Researcher: The target is a phage tail assembly protein from Snodgrassella: MRSILVELKHGFSIGDQTYKTLTLRQPRVADLIQAEQDISSKGGDIAFRAALIAICIERVADWDGVVTTKMISDLALTDYSILLEAFTGLDEEETQETKKDETC

The starting minibinder is: MSPLEEANKIFYKILAAQMFNGPPGAIRRFLRRAMKERSEAKSDEELLERLRRYLMTDPEMQEILRKAGLTDIEEIARALFIELKEAEAEKKAQ

Computed backbone of the complex, before any changes:
């Protein structure tokens, strides 16, 4: 499988619009190299992961812009977790434990 | 079907294990080590040997491979070799 559809809970806030769906593709070594180049030499592991995810997003709904590292870094924590789980895609065929509804 | 697609699946499993359960900085250390081995190798055959040695001797990588469920060192080394060669080819095409 080369790409998957991801639905975010809060979504990307771009201008006055909110976009909640995207497609994410599997990463390549070239993408890791690009992510390393995209962050500053002081960038940490979180910035690197955000850059890599941004590179691997093929499409954000009907938005025609370019995904940036900042956009990923600005996501709600819940949405970032959704992306991270989707990025690890190896668990797609296993039954995921159902997230319990939590009122918080 | 293609060797590149098979290599990508193995590479993806390594990344997934590091993204979710890896220690901080593991992905960058992995990338930097792989890039170092590519830069120091004088031939494709030497690169493959260097990658095999890396997989067999690095404790952090061995733990990652165990968590990813990857056991065939030859297959993994070939996958990393293919991915590194593809990345090099794309850079030259720019």
């Amino acid at each position: 499988m080369r790409s998957i559809l991801v639905e975010l809970k809060h979504g990307f806030s771009i201008g006055d619009q909110t976009y909640k769906t995207l497609t994410l593709r599997q990463p390549r070594v070239a993408d890791l190299i690009q992510a390393e180049q995209d962050i500053s030499s002081k960038g940490g592991d979180i910035a690197f992961r955000a850059a890599l995810i941004a590179i691997c997003i093929e499409r954000v709904a009907d938005w025609d812009g370019v995904v940036t590292t900042k956009m990923i870094s600005d996501l709600a924590l819940t949405d970032y977790s959704i992306l991270l789980e989707a990025f690890t895609g190896l668990d797609e065929e296993e039954t995921q434990e159902t997230k319990k509804d939590e009122t918080c | 079907m293609s060797p590149l697609e098979e290599a990508n699946k193995i590479f993806y499993k390594i990344l997934a294990a590091q993204m979710f359960n890896g220690p901080p900085g593991a992905i960058r250390r992995f990338l930097r080590r792989a890039m170092k081995e590519r830069s120091e190798a004088k031939s494709d055959e030497e690169l493959l040997e260097r990658l095999r040695r890396y997989l067999m001797t690095d404790p952090e990588m061995q733990e990652i491979l165990r968590k990813a469920g990857l056991t065939d060192i030859e297959e993994i080394a070939r996958a990393l070799f293919i991915e590194l060669k593809e990345a090099e080819a794309e850079k030259k095409a720019q």

Modeller: Every structure and change in binding here is predicted, not measured.

Researcher: In the first round, is the binder with Gln18Ala and Met35Phe an improvement over the start?

Modeller: No, it's a predicted step backward. Originally, the backbone of Gln18 hydrogen-bonds to target Arg49, and Met35 rests against target Ile33. The variant has no reliable pose, so its contacts can't explain the loss, and neither substitution can be singled out.

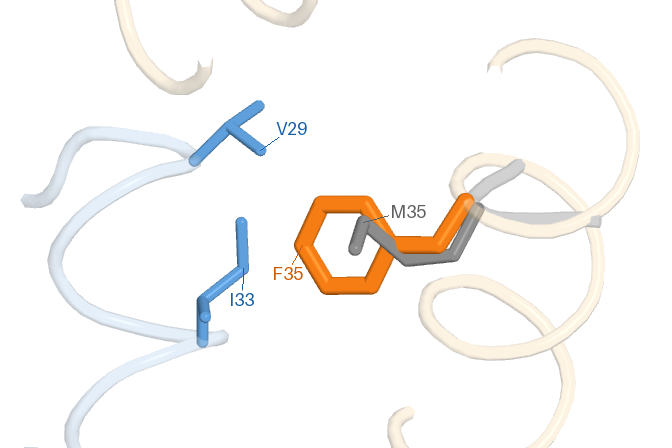
Met35Phe overlaid on the starting pose near target Val29 and Ile33, with the old side chain gray, the new one orange and target residues blue. Here and below, any dashes link polar atoms that lie close in one sampled model; the description keeps to bonds found in a majority of the models.

Researcher: Where does Leu31Phe fall: stronger binder, weaker binder or no change?

Modeller: Weaker, by prediction. Leu31, on the binder's second helix, lies against target Leu32 and Ile33. A rigid aromatic ring may be too bulky there, though the variant's placement is uncertain.

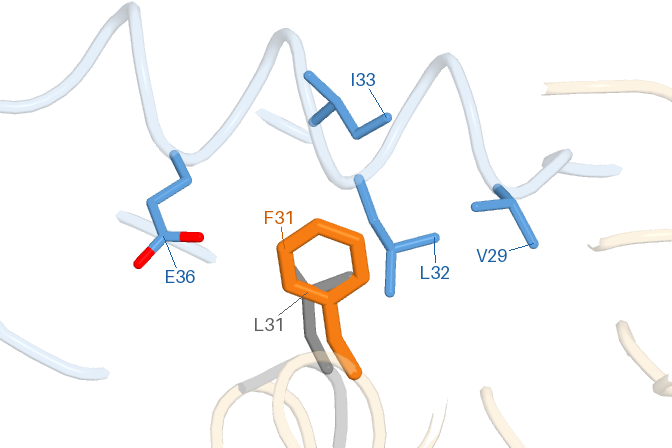
Leu31Phe near target Val29, Leu32, Ile33 and Glu36.

Researcher: Is binding preserved with Leu31Met?

Modeller: No, predicted binding is reduced, again without a dependable pose. Methionine is flexible but longer than leucine, so hydrophobicity alone seems insufficient beside target Leu32 and Ile33.

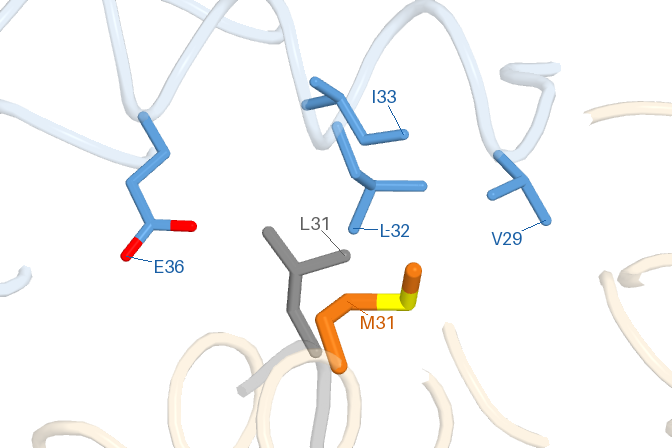
Leu31Met near target Val29, Leu32, Ile33 and Glu36.

Researcher: Does Met19Phe with Ile27Phe outperform the start?

Modeller: No, it's predicted to underperform. Met19 contacts target Arg49 and Phe87, while Ile27 meets target Leu32 and Phe48. The added rings might crowd this patch, but the modelled complex is too uncertain to tell.

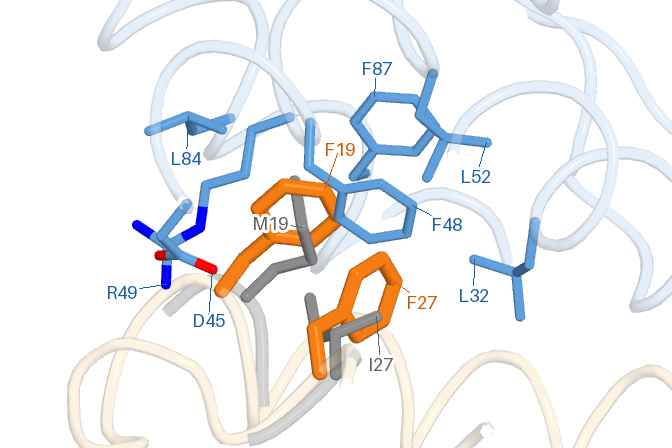
Met19Phe and Ile27Phe near target Leu32, Phe48, Arg49 and Phe87.

Researcher: Does the binder do better with Glu83Gln?

Modeller: No, predicted binding is about the same. This fifth-helix residue gives up a salt bridge to target Arg28, keeps touching target Val29 and gains a hydrogen bond to its backbone. The exchange may roughly balance. The start remains the best design so far.

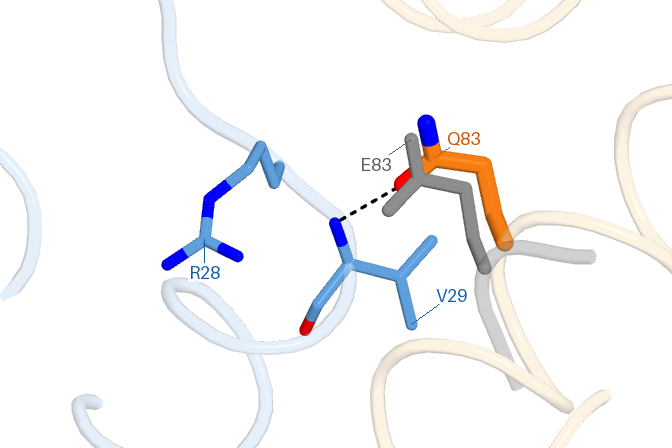
Glu83Gln beside target Arg28 and Val29.

Researcher: Is Leu15Phe with Ile27Glu worth pursuing?

Modeller: Yes, it's predicted to bind better, and both carry forward. On the first helix, Phe15 keeps leucine's contacts with target Pro27 and Leu32 and also reaches Leu52 and Phe87. Glu27 leaves target Leu32, stays against Phe48 and forms a salt bridge with Arg49. Fuller hydrophobic packing, charge pairing or both could account for the gain.

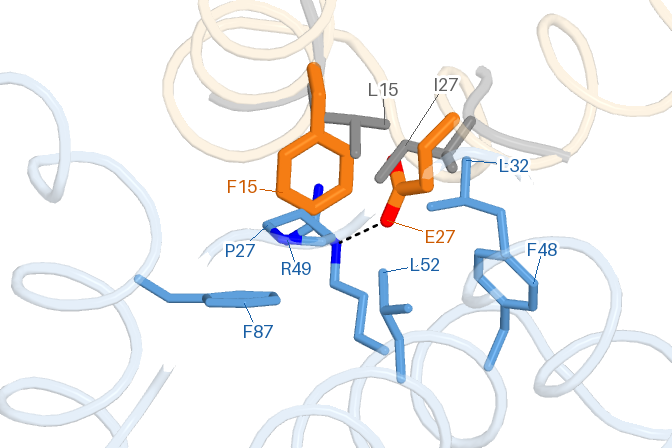
Leu15Phe and Ile27Glu among target Pro27, Leu32, Phe48, Arg49, Leu52 and Phe87.

Researcher: Are Glu86Arg and Glu90Lys together an improvement over that design?

Modeller: No, the prediction is a step backward. Glu90's salt bridge to target Arg28 disappears, and Lys90 only grazes target Ala30. Arg86 puts a positive charge near that same arginine, so attraction probably gives way to repulsion.

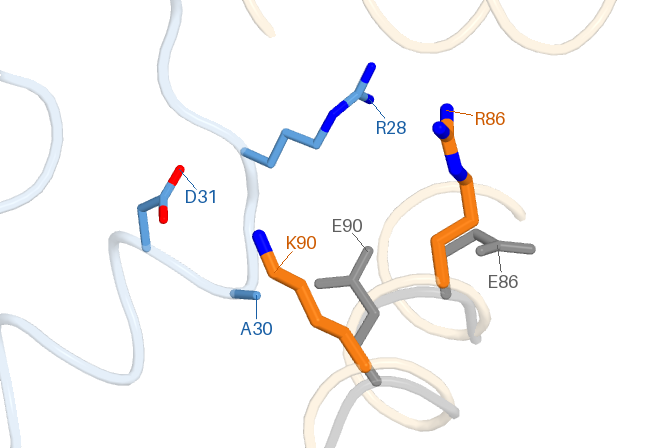
Glu90Lys and Glu86Arg near target Arg28, Ala30 and Asp31.

Researcher: Is Leu31Val stronger, weaker or unchanged?

Modeller: Far stronger in the prediction, making it the best design so far. Valine touches target Leu32, Ile33 and Phe48 just as leucine does, while neighbouring binder Phe30 gains contact with target Val29 and Leu32. The shorter side chain may let the helix settle more snugly, which also fits the losses with phenylalanine and methionine.

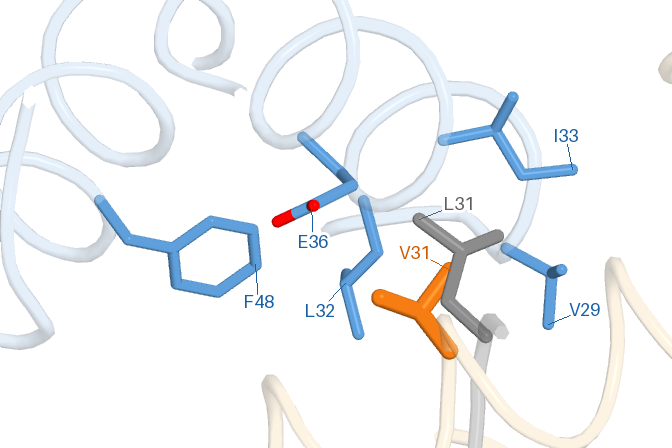
Leu31Val among target Val29, Leu32, Ile33, Glu36 and Phe48.

Researcher: Is binding preserved with Met35Leu and Ala87Met?

Modeller: No, it's predicted to fall sharply. Leu35 keeps methionine's contact with target Ile33 but loses Glu36. Met87 reaches beyond alanine's partner, target Ala30, to Ile33. Binder Phe30 also loses target Leu32, so either substitution may disturb the surrounding fit.

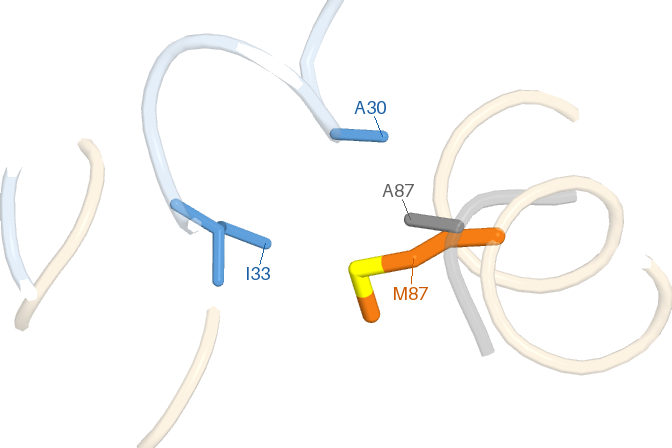
Ala87Met beside target Ala30 and Ile33.

Researcher: Do Lys9Tyr, Leu84Val and Ala87Ile together outperform the best design so far?

Modeller: No, they underperform by a wide predicted margin. Beforehand, Lys9 has no consistent partner, Leu84 touches target Val29, and Ala87 touches target Ala30. Enlarging position 87 is again a suspect, but without a trustworthy pose the cause stays open.

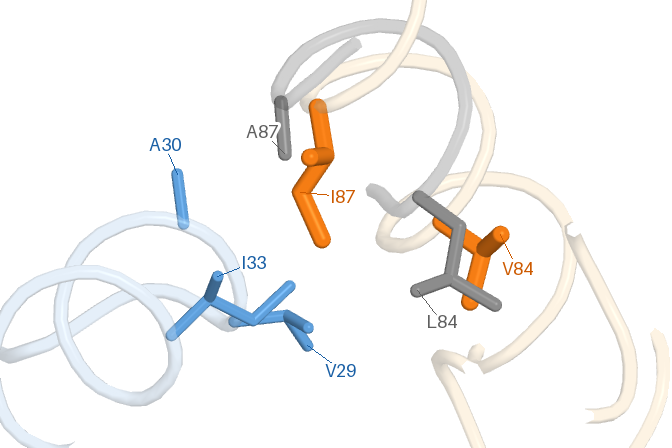
Ala87Ile and Leu84Val near target Val29, Ala30 and Ile33.

Researcher: Does the design bind better with Phe11Val and Gly25Asn?

Modeller: No, computed binding is worse. Phe11 spans target Pro27, Arg28, Val29 and Leu32, whereas valine reaches only Val29. In a binder loop, Asn25 turns a marginal contact with target Asp45 into a hydrogen bond through its own backbone. Losing the ring's broad coverage plausibly outweighs that.

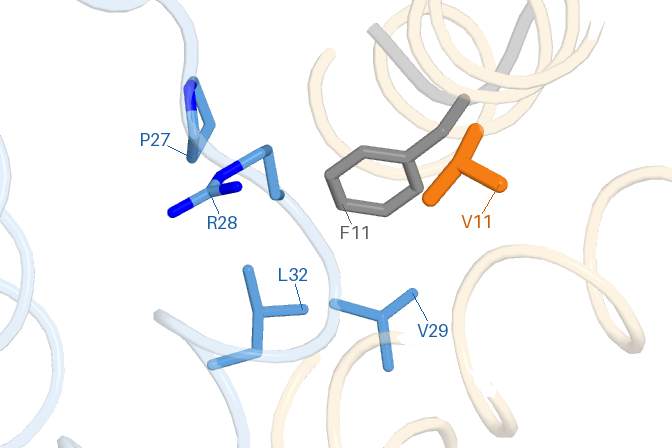
Phe11Val beside target Pro27, Arg28, Val29 and Leu32.

Researcher: Is Lys9Glu with Phe20Asn worth pursuing?

Modeller: Yes, predicted binding improves, and both are kept. Neither old side chain has a steady target contact at this stage. Glu9 forms a salt bridge with target Arg2 and a hydrogen bond with Gln26, while Asn20 touches and hydrogen-bonds to target Thr88. Both now have polar partners, so either could contribute.

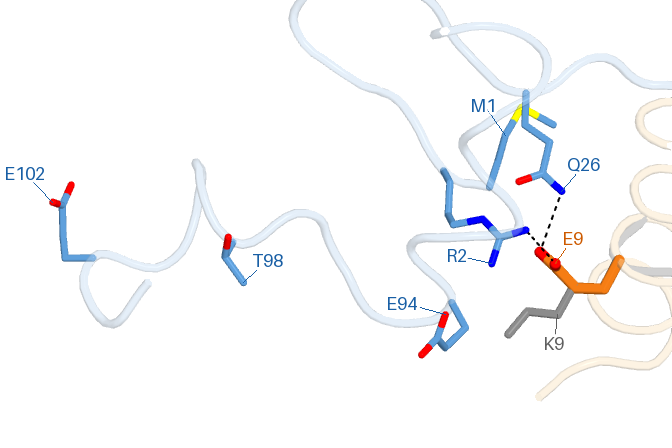
Lys9Glu with target residues including Met1, Arg2 and Gln26.

Researcher: Is Gln18Leu with Met35Glu an improvement on that?

Modeller: No, it's predicted to be on par, so neither is kept. Position 18 has no lasting target contact in either form. Glu35 loses methionine's contact with target Glu36 but still lies against Ile33, suggesting that methionine is dispensable here.

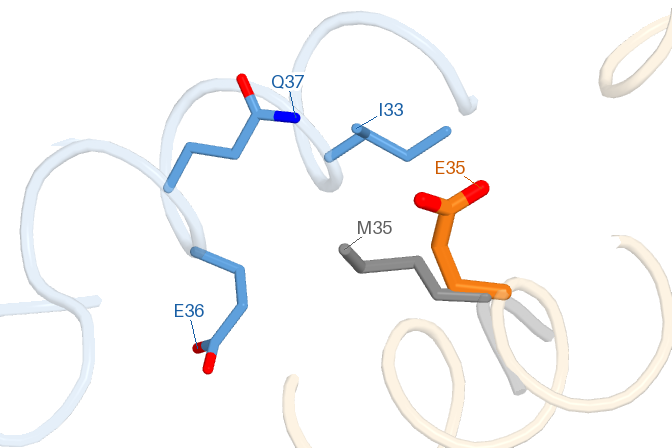
Met35Glu near target Ile33, Glu36 and Gln37.

Researcher: How would you sort Pro24Lys: stronger, weaker or no change?

Modeller: No predicted change, and proline stays. Both residues merely brush target Asp45 from a binder loop. An opposite charge nearby doesn't guarantee a salt bridge.

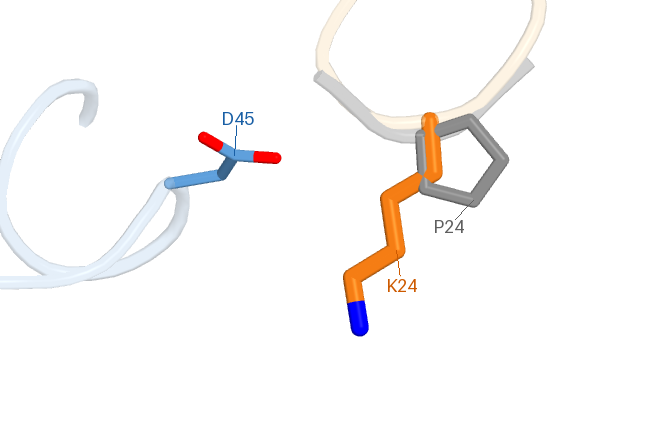
Pro24Lys near target Asp45.

Researcher: Is binding preserved with Tyr12Leu and Glu83Leu?

Modeller: No, modelled binding is reduced. Tyr12 lies against target Gln26, Pro27, Thr88, Leu90 and Asp91 and hydrogen-bonds to the target backbone. Leucine, shorter and lacking a hydroxyl, keeps only Gln26. Leu83 still touches target Val29 but loses the hydrogen bond there and the salt bridge to target Arg28. Since Glu83Gln tolerates losing the charge, tyrosine is the likelier cost, though this round doesn't isolate it.

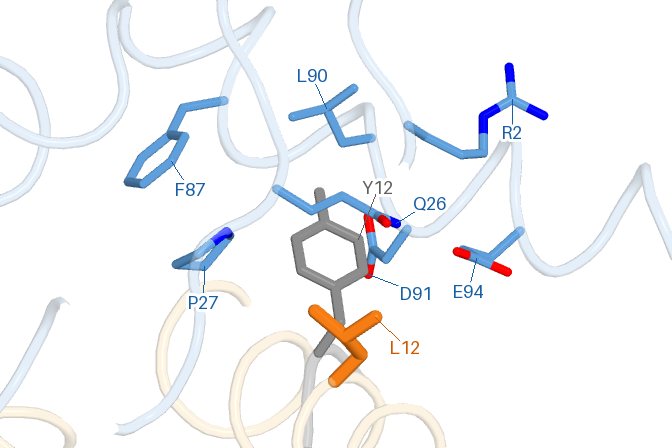
Tyr12Leu near target Gln26, Pro27, Phe87, Leu90 and Asp91.

Researcher: Does the combination of Ala16Lys, Glu27Leu and Lys91Glu outperform the best design so far?

Modeller: Yes, it's predicted to, and all three carry forward. Where Ala16 only skims target Thr88, lysine lies against it and forms a salt bridge with target Asp91. Leu27 trades the salt bridge to target Arg49 for hydrophobic contact with Leu32, keeping Phe48. Position 91 hardly meets the target either way. The contacts point toward positions 16 and 27 without separating their effects.

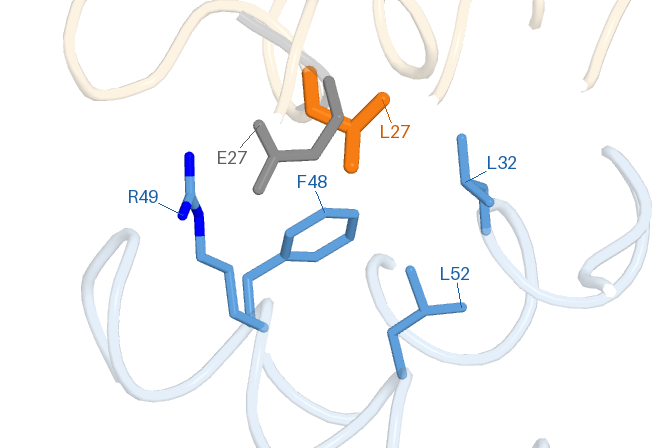
Glu27Leu among target Leu32, Phe48, Arg49 and Leu52.

Researcher: Does the binder do better with Tyr12Lys and Arg28Thr?

Modeller: No, predicted binding is far worse. Of tyrosine's partners, Lys12 retains only target Gln26. The binder's Arg28 pairs with target Glu36, leans on Phe48 and hydrogen-bonds to the backbone of target Ser40, Gly43 and Gly44. Short, neutral threonine scarcely reaches Glu36 and Phe48. Each substitution probably removes an anchor.

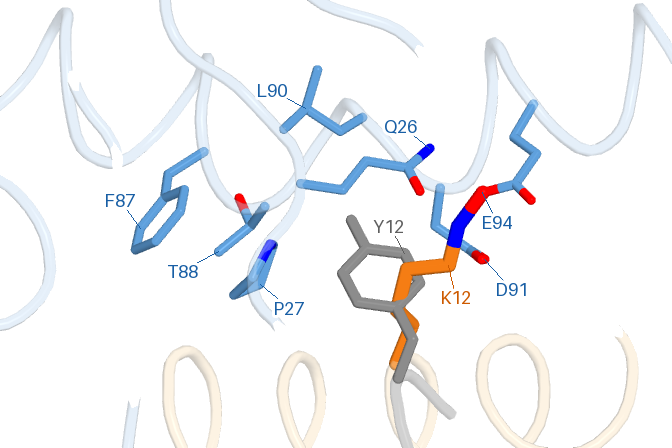
Tyr12Lys near target Gln26, Pro27, Phe87, Thr88, Leu90 and Asp91.

Researcher: Is the variant with Asn8Tyr, Val31Leu and Ala87Ile worth pursuing?

Modeller: No, it's expected to bind far worse. Tyr8 adds packing around target Met1, Gln26 and Pro27 but loses asparagine's hydrogen bond to Gln26. Leu31 loses target Glu36 and Phe48, and Ile87 shifts from target Ala30 to Val29 and Ile33. Reversing Leu31Val probably hurts, given its effect alone, and the others may add to that.

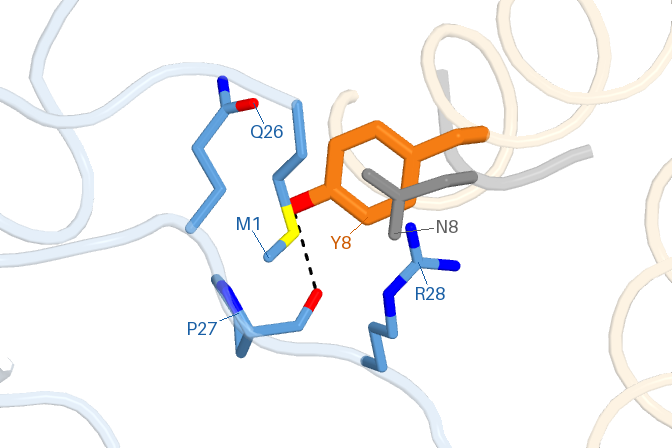
Asn8Tyr beside target Met1, Gln26, Pro27 and Arg28.

Researcher: Which design ranks best overall?

Modeller: The one carrying Lys9Glu, Leu15Phe, Ala16Lys, Phe20Asn, Ile27Leu, Leu31Val and Lys91Glu, predicted to bind far better than the start: MSPLEEANEIFYKIFKAQMNNGPPGALRRFVRRAMKERSEAKSDEELLERLRRYLMTDPEMQEILRKAGLTDIEEIARALFIELKEAEAEEKAQ

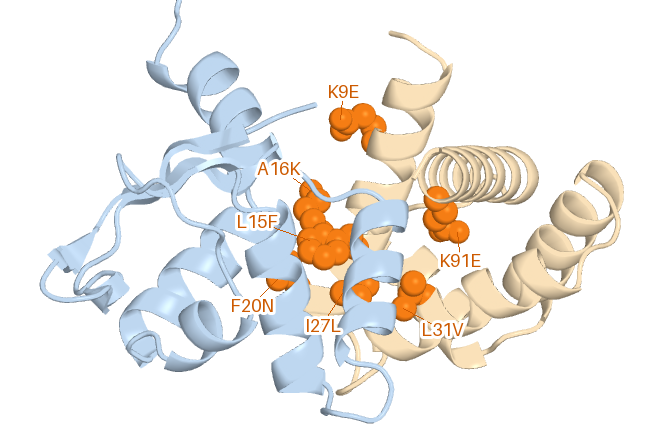
The whole final complex, with the target pale blue, the binder pale orange and side chains that differ from the start as orange spheres.

Researcher: What does this target want from a binder?

Modeller: The predictions favor a closely fitted hydrophobic centre. On the binder's first helix, that means aromatic rings at 11, 12 and 15 around target Pro27, with Tyr12 also bonding to the target backbone. On the second, it means compact valine at 31 against target Leu32 and Ile33, the only gain traced to a single substitution. Position 27 accommodates leucine or glutamate beside target Phe48.

Around that centre, they favor complementary polar groups: binder Glu9 with target Arg2, binder Lys16 with target Asp91, binder Arg28 and Arg32 with target Glu36, and glutamate or glutamine at binder position 83 beside target Val29.

They disfavor larger side chains at binder position 31. On the less direct evidence of combined substitutions, they also argue against enlarging Ala87, removing the rings at 11 or 12, shortening the binder's Arg28, or placing positive charges near the target's Arg28.